# Nanobody swaps against glucosyl-3-phosphoglycerate synthase

The target was glucosyl-3-phosphoglycerate synthase from Actinomycetes.

Target sequence: MNKEQRVAVIIPAKNEEERIAATIMAARSIPHVDLVVVVDDGSTDNTQGVARAAGASVVRHAVNRGKAAAMETGAAVVAMRDVEGRDPRALLFLDADLADSAVECAPLVSTVFSGGVDCAIAYLPPQSGAGGMGIVTKTGRNAIRFLTGWFPRQPLSGQRCLTRKAFDAVVPLASGWGVEVGMTIDLLVAGFTVQEVNCELRHRVSTNDWAGQMHRASQLKGVLKAATARILRDHKVRNPRRSSAADHGKPFNSYNA

Starting nanobody, numbered sequentially along the chain: QVQLQESGGGLVQAGGSLRLSCAASGNIFSIIWYGWYRQAPGKEREFVAGIIDDSTLYADSVKGRFTISRDNAKNTVYLQMNSLKPEDTAVYYCAAAGRRRFKKYWGQGTQVTVSS

Here is the predicted structure of the unmutated complex.
Amino acid sequence: MNKEQRVAVIIPAKNEEERIAATIMAARSIPHVDLVVVVDDGSTDNTQGVARAAGASVVRHAVNRGKAAAMETGAAVVAMRDVEGRDPRALLFLDADLADSAVECAPLVSTVFSGGVDCAIAYLPPQSGAGGMGIVTKTGRNAIRFLTGWFPRQPLSGQRCLTRKAFDAVVPLASGWGVEVGMTIDLLVAGFTVQEVNCELRHRVSTNDWAGQMHRASQLKGVLKAATARILRDHKVRNPRRSSAADHGKPFNSYNA
Amino acid sequence: QVQLQESGGGLVQAGGSLRLSCAASGNIFSIIWYGWYRQAPGKEREFVAGIIDDSTLYADSVKGRFTISRDNAKNTVYLQMNSLKPEDTAVYYCAAAGRRRFKKYWGQGTQVTVSS
């Protein structure tokens, strides 16, 4: 890989003091990563202090503003570090709770730099205790298919590596929990190439209590909001290439001739 | 359009202090962050300090010595530089960026010279 190919990791975080240090350390070991930005999105624990001690650049939202806002804040911090005459860093978005498994996102970086792909999206094996994600996933998948022709396996995956050109083209992001679905639609409508890439990531197991159920409901609402807004604006690919099972794991562009 | 005007540069002995000011005018409500950069002769322009939302950020080489702040009433951003070293000698630039594609606006720069 070209040594001028640089990656900044952006980690939105809220109340992750237990796992954020391991996530940062693993992210720093990924080839081409030379900047780690943590956006502390209104934490009430010591997430900020732990992240700084682990070597991240930390920016704080005084209150929780949501994942999309944290991603945009992180991208703005990366943009502060752009250098004239050098290619801007590509962006690697990672969840704060990955711990040591964050290193398994390295293939996303190589897919973008070597594969000519504008956005690489992690495909994760199912995790124990992750029940209740089926309807949100199906809704996101159907929205993307309807608007772009692409049939993603994991439309809600938060681990993504993007070229700077691709990310800048889709700002502002869809608000709230629909950000991943909205981003995918916007990338494909704008003519960028996306690819799902196998990564062996592990997340903290969520519970099926009321808090977990309310979180999933918020995700569904966010996905529906992002999809509905785009449908109402007629924000779609006209006559798109339609993906099939043969396209799994391959680069996809909705406008291929 | 955003216009940035730096002031406060000059010659100072090692160990001394200076305060740089950056007055912003024009469409300043579109700006999401301000920063200070510096460029020594023969080197690339490097990030020094930034302010975004509730947070300040610093290059490792200036942490503990430099402080960025802003006065929203005066639309002015400051860089307080303490414990100055000869390697801090550079032209210092104020920068601002808007939300749309993070387009940067630059000042004309102010010279800071630290004598040993």

All structures and binding outcomes here were computed, and none was tested by experiment.

## S to T at position 55, L to I at position 57

Put simply, these CDR2 swaps were predicted to make the binder stick far less tightly than the starting design, which remained the baseline. T55 kept serine's contact with target V59 and its hydrogen bond to the R60 backbone. However, L57 had rested against target V59, V77 and M80, whereas I57 reached only V77. Losing this hydrophobic cover without compensation may have mattered, though neither swap was isolated.

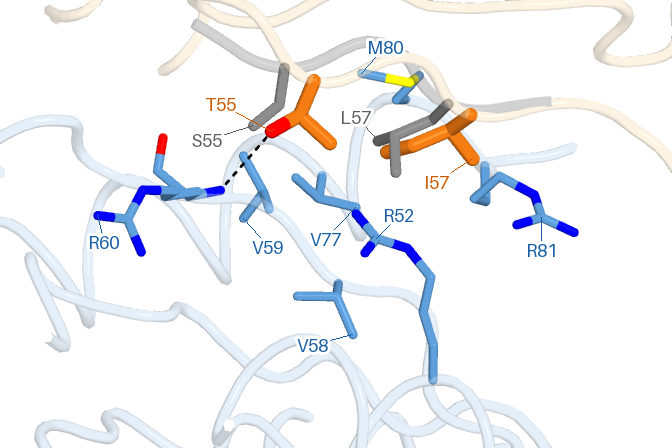
S to T at position 55 and L to I at position 57 near target V59, R60, V77 and M80, with old side chains gray, new ones orange and target residues blue. Here and below, any dashes link polar atoms that lie close in one sampled model; the text goes by what most predictions agree on, which may be fewer bonds.

## W to F at position 33, D to E at 53, S to Y at 55, L to I at 57

Adding these CDR1 and CDR2 swaps was expected to make binding much weaker. F33 reached target A76 as well as M80, and E53 kept the salt bridge to R65. Y55 traded the hydrogen bond to the target's R60 backbone for one to R81, while I57 left V59 and V77. Framework Y37 also lost its hydrogen bond to the target's M80 backbone, so the new contacts may not have repaid those displaced.

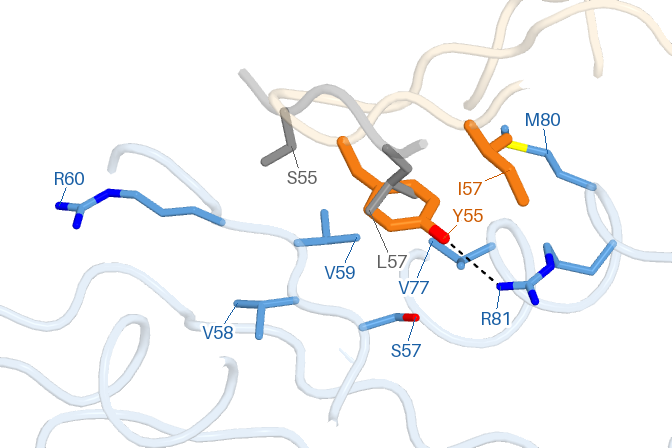
S to Y at position 55 and L to I at position 57 near target S57, V59, V77 and R81.

## D to E at position 53, S to G at position 55

Predicted binding after these swaps was reduced. E53 preserved the salt bridge to target R65 and also touched H61. G55 lost serine's contacts with target V59 and R60, plausibly the costlier change, since glycine offers no side chain and can loosen a loop.

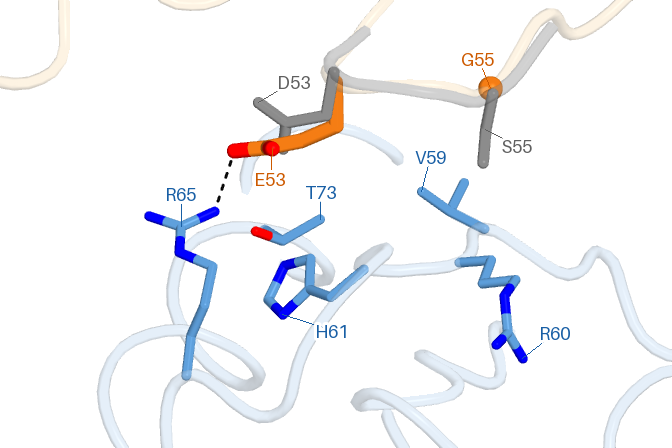
D to E at position 53 and S to G at position 55 near target V59, R60, H61 and R65.

## W to F at position 33, S to Y at position 55

This variant's predicted affinity sank far below the baseline. F33 touched target A76 and A79 in addition to M80. Y55 stayed against target V59 but lost the R60 hydrogen bond, and binder I52 came away from V59. A bulky ring may have suited position 55 poorly, although its effect was not separable from the other swap.

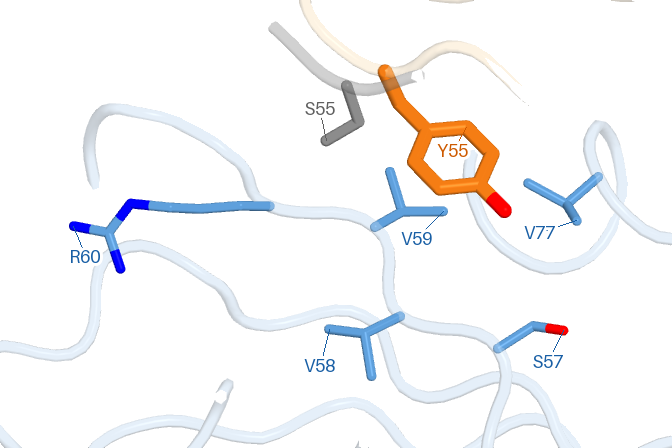
S to Y at position 55 near target V59, R60 and V77.

## I to V at position 32, I to T at 52, D to G at 54, L to I at 57

In the model, these swaps greatly weakened binding. Binder positions 32 and 54 gave up only marginal contacts, but T52 lost target V59 and I57 lost M80. New CDR3 contacts with target A169 and P172 apparently did not offset the thinner CDR2 packing.

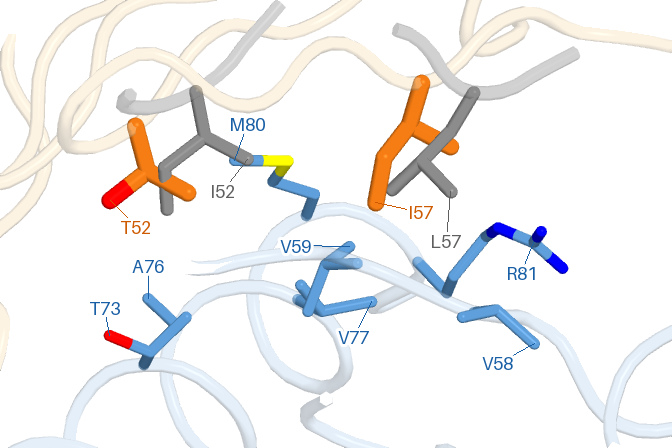
I to T at position 52 and L to I at position 57 near target V59, V77 and M80.

## G to F at position 50, D to R at 54, S to T at 55, L to G at 57

In short, this rewritten CDR2 was predicted to hold the target far less tightly. The binder could not be placed reliably, so no new contacts explained the result. Removing the leucine that covered target V59, V77 and M80 was one possible cause, and crowding by F50 near M80 another.

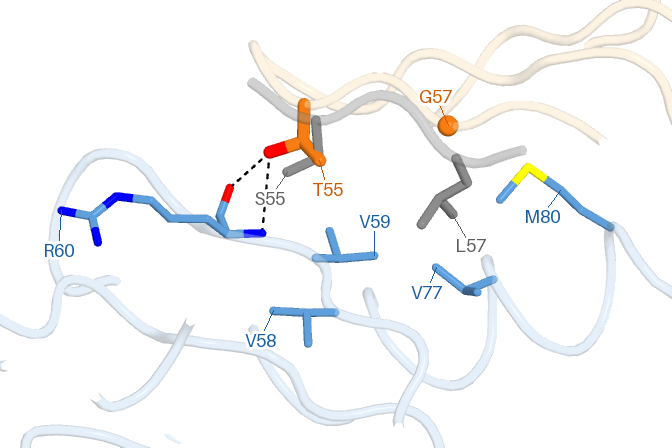
S to T at position 55 and L to G at position 57 near target V59, R60, V77 and M80.

## D to A at position 53, S to F at 55, L to N at 57, R to N at 99

These swaps were expected to make binding much weaker, and they yielded no trustworthy arrangement of the complex. They removed the charges that had paired binder D53 with target R65 and CDR3 residue R99 with target E72, but individual effects remained unknown.

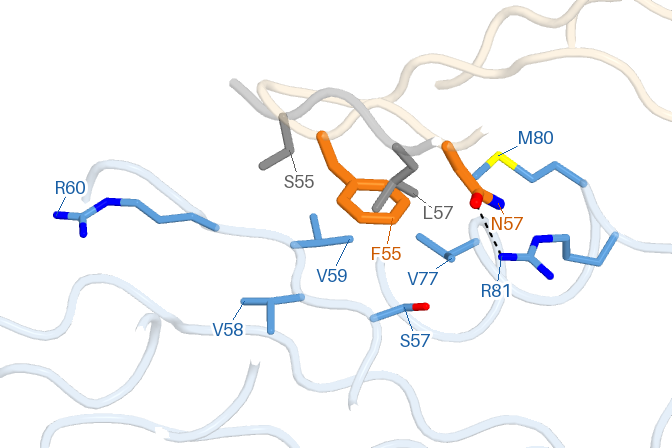
S to F at position 55 and L to N at position 57 near target V59, R60, V77 and M80.

## L to T at position 57, R to Y at position 99

Predicted binding after these swaps was improved, and the variant became the baseline. T57 kept target V77, gave up V59 and M80, and formed a hydrogen bond to R81, as a hydroxyl-bearing side chain can. Y99 exchanged the salt bridge to target E72 for packing against V171 and P172, a nonpolar surface suited to a ring.

The binder also shifted, bringing W33 onto target A76 and A79, and I52 onto T73. The gain could have come from either swap or from this repositioning.

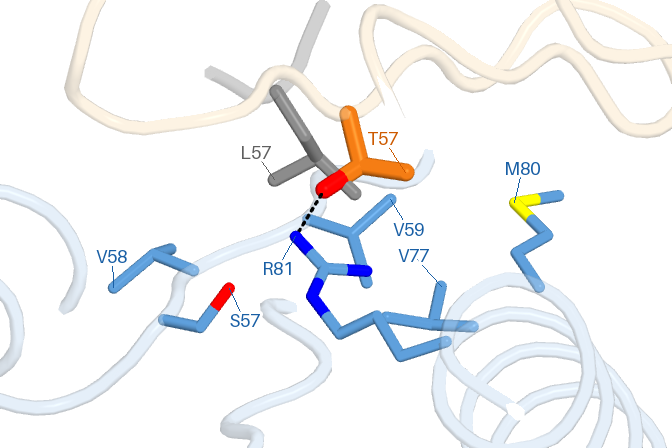
L to T at position 57 near target V59, V77, M80 and R81.

## I to M at position 32, T to F at 57, A to L at 97, Y to R at 99

This variant's predicted affinity rose above the baseline, and all four swaps were carried forward. Binder positions 32 and 97 had made no steady contact; now M32 in CDR1 lay against target E72 and A76, and L97 in CDR3 against A76 and A79. F57 gave up the hydrogen bond to target R81 but covered V59, V77 and M80. The restored R99 regained its salt bridge to target E72 while touching P172.

The pose moved again, adding hydrogen bonds from W33 to the target's A76 backbone and from the backbone of framework R45 to target E84. Larger hydrophobic side chains plausibly filled the space over the target helix's small alanines, although no swap could be credited alone.

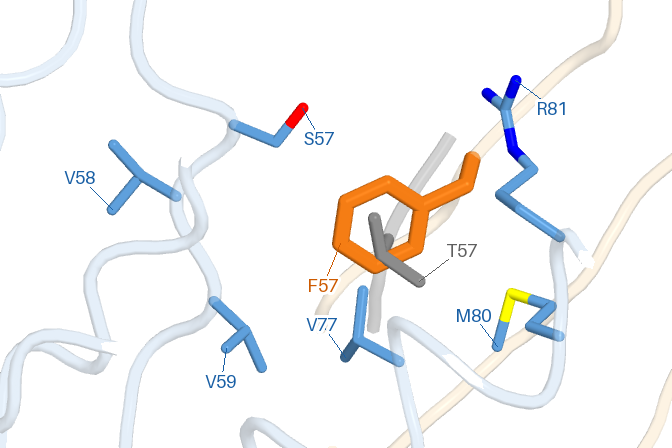
T to F at position 57 near target V59, V77, M80 and R81.

## M to Y at position 32, W to V at 33, F to L at 57, R to V at 100

These swaps weakened modelled binding relative to the new baseline. Y32 added hydrogen bonds to target T73, and V100 remained peripheral. The smaller V33 lost tryptophan's packing and hydrogen bond at target A76, L57 missed M80, and binder R99 lost E72 and P172. These losses probably outweighed the gains at Y32.

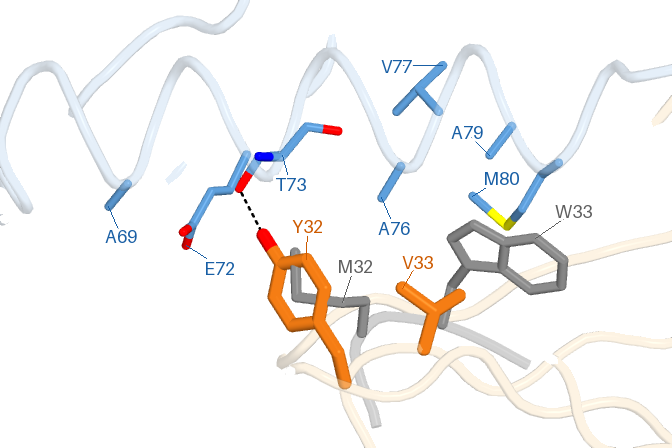
M to Y at position 32 and W to V at position 33 near target E72, T73, A76 and M80.

## I to D at position 52, R to Y at position 100

Put simply, this pair was predicted to loosen the binder's grip. D52 abandoned isoleucine's packing against target V77 and M80 for a salt bridge to R65, which binder D54 also engaged, while Y100 settled against target P172. However, the hydrogen bonds from binder W33 and R45 disappeared. Extra charge pairing seemed a poor exchange for the existing fit.

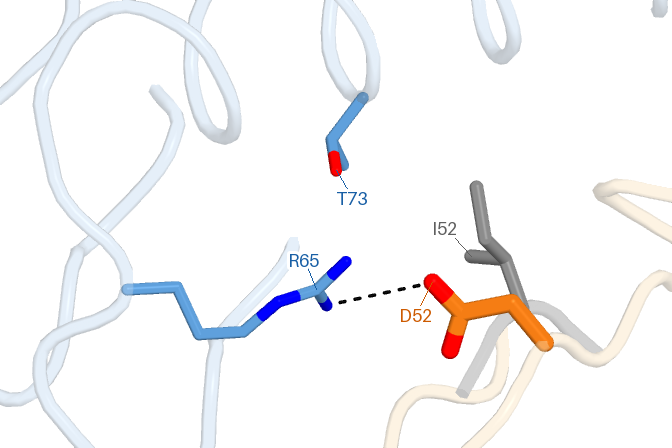
I to D at position 52 near target R65 and T73, with the old binder laid onto the new pose.

## G to K at position 50, Y to N at 58, R to S at 99, F to L at 102

Adding these swaps was expected to weaken binding greatly. No dependable pose emerged, leaving the cause uncertain. Serine could not replace R99's salt bridge to target E72, and K50 introduced a long, charged side chain where glycine had grazed hydrophobic target M80.

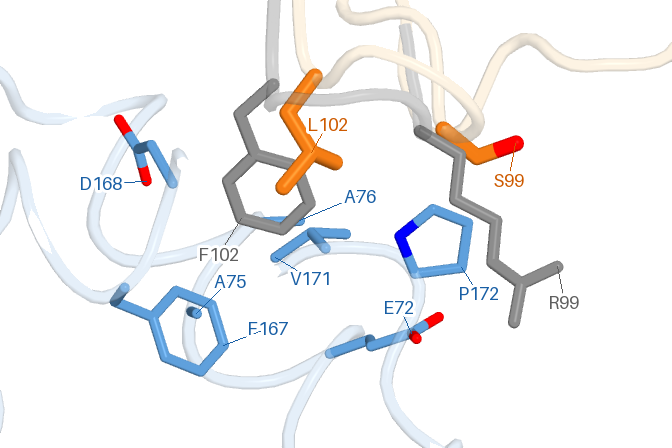
R to S at position 99 and F to L at position 102 near target E72, F167 and P172, with the variant laid onto the earlier design's pose.

## F to E at position 57, R to T at position 101

Computed binding after these swaps was reduced. E57 kept target M80 and gained a hydrogen bond to S57 and a salt bridge to R81, but left V59 and V77. In CDR3, T101 lost the backbone hydrogen bond that R101 had made with target V171. Either loss could have outweighed the new polar contacts.

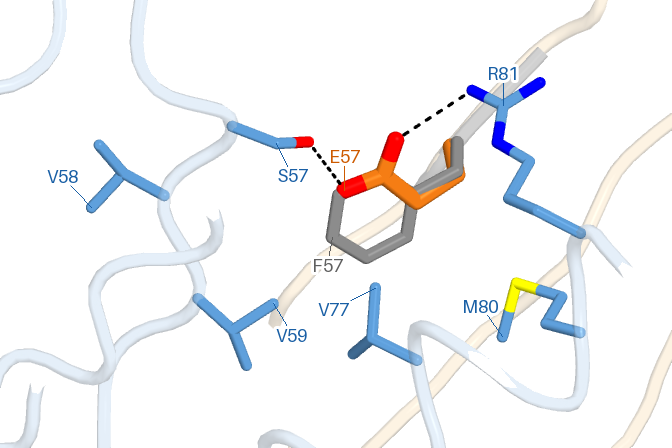
F to E at position 57 near target S57, V59, V77, M80 and R81.

## I to V at position 28, M to I at 32, I to V at 52, S to N at 55

This variant's predicted affinity stayed about level with the baseline, which was retained. Binder position 28 made no steady contact either way, I32 kept target A76 but not E72, and V52 only brushed V77 and M80. N55 preserved serine's contacts with target V59 and R60, suggesting that another small polar residue could serve there.

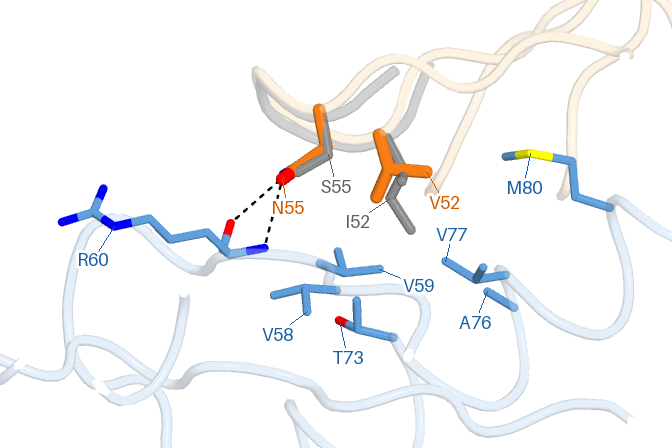
I to V at position 52 and S to N at position 55 near target V59, R60, V77 and M80.

## D to Q at position 53, F to I at position 102

In the model, these swaps sharply weakened binding. Neutral Q53 lost the salt bridge to target R65. In CDR3, F102 had spanned target E72, A75, A76, F167, D168 and V171, whereas I102 touched only D168. Binder R45 and R101 also lost their backbone hydrogen bonds. Both the missing charge and the shorter reach of β-branched isoleucine were plausible causes.

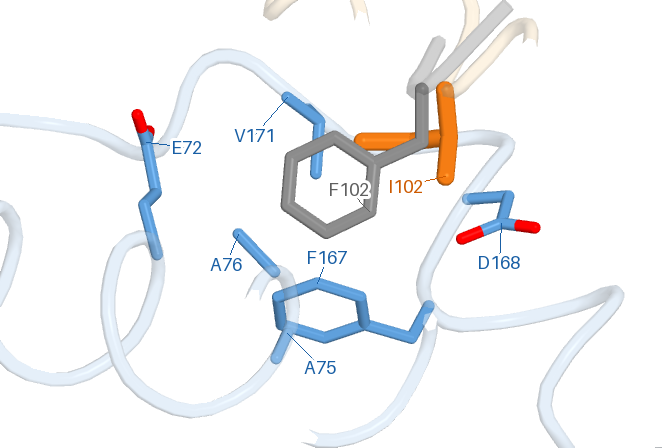
F to I at position 102 near target A75, F167, D168 and V171.

## I to V at position 52, F to L at 57, F to R at 102, K to F at 104

In short, the binder was predicted to stick less tightly with these swaps. V52 lost target M80, while L57 kept phenylalanine's partners. R102 formed a salt bridge to target D168 and still touched V171, but left E72, A75, A76 and F167. F104 rested on target A79, without lysine's hydrogen bond to that backbone or its salt bridge to D82. The CDR3 changes therefore seemed the likelier cause.

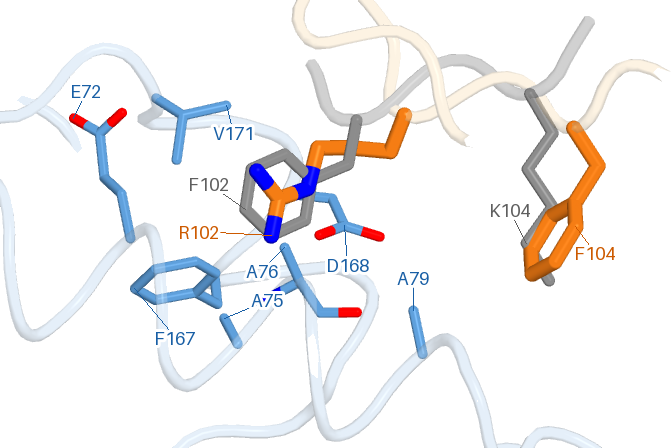
F to R at position 102 and K to F at position 104 near target A79, F167, D168 and V171.

## S to N at position 55, F to L at position 102

Adding these swaps was expected to leave binding about the same, and they were not carried forward. N55 again kept the hydrogen bond to target R60. L102 lost target E72 and A76 but held A75, F167, D168 and V171, while binder I52 came away from V77 and M80. An aromatic ring thus appeared dispensable at position 102 if most of its packing survived.

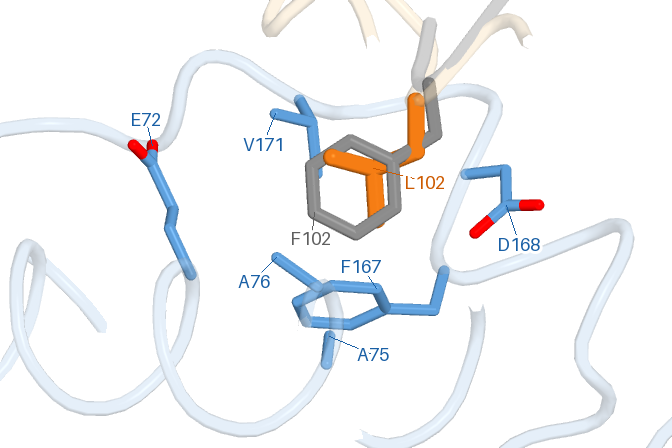
F to L at position 102 near target A75, F167, D168 and V171.

## The final design and what the target favored

The best design carried I to M at position 32, L to F at position 57 and A to L at position 97, with position 99 back to its original arginine. Its interface was confidently modelled, and its predicted binding was far better than that of the start.

Final sequence: QVQLQESGGGLVQAGGSLRLSCAASGNIFSIMWYGWYRQAPGKEREFVAGIIDDSTFYADSVKGRFTISRDNAKNTVYLQMNSLKPEDTAVYYCAALGRRRFKKYWGQGTQVTVSS

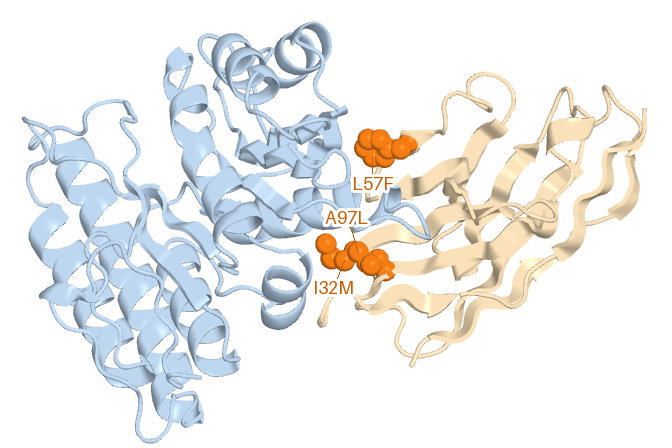
The whole final complex, with the target pale blue, the binder pale orange and side chains that differ from the start as orange spheres.

The predictions favored broad hydrophobic cover of the target helix around A76 to M80 and of neighboring V59, supplied by binder M32, W33, F47, I52, F57 and L97. At position 102, they favored phenylalanine or leucine reaching target A75, F167 and V171. Around this core, they favored a small polar residue, serine or asparagine, at position 55 for the target's R60 backbone. The best design also paired binder D53, R99 and K104 with target R65, E72 and D82, respectively, although tyrosine at 99 appeared in one improved variant.

Because swaps always came in groups, the cautions were inferences. The predictions disfavored variants that shrank W33, put isoleucine at 57, removed the charge at 53 or 104, or placed glycine, threonine or an aromatic residue at 55. They also disfavored those with a large residue at 50, isoleucine at 102, or a salt bridge gained at the expense of hydrophobic packing at 52, 57 or 102.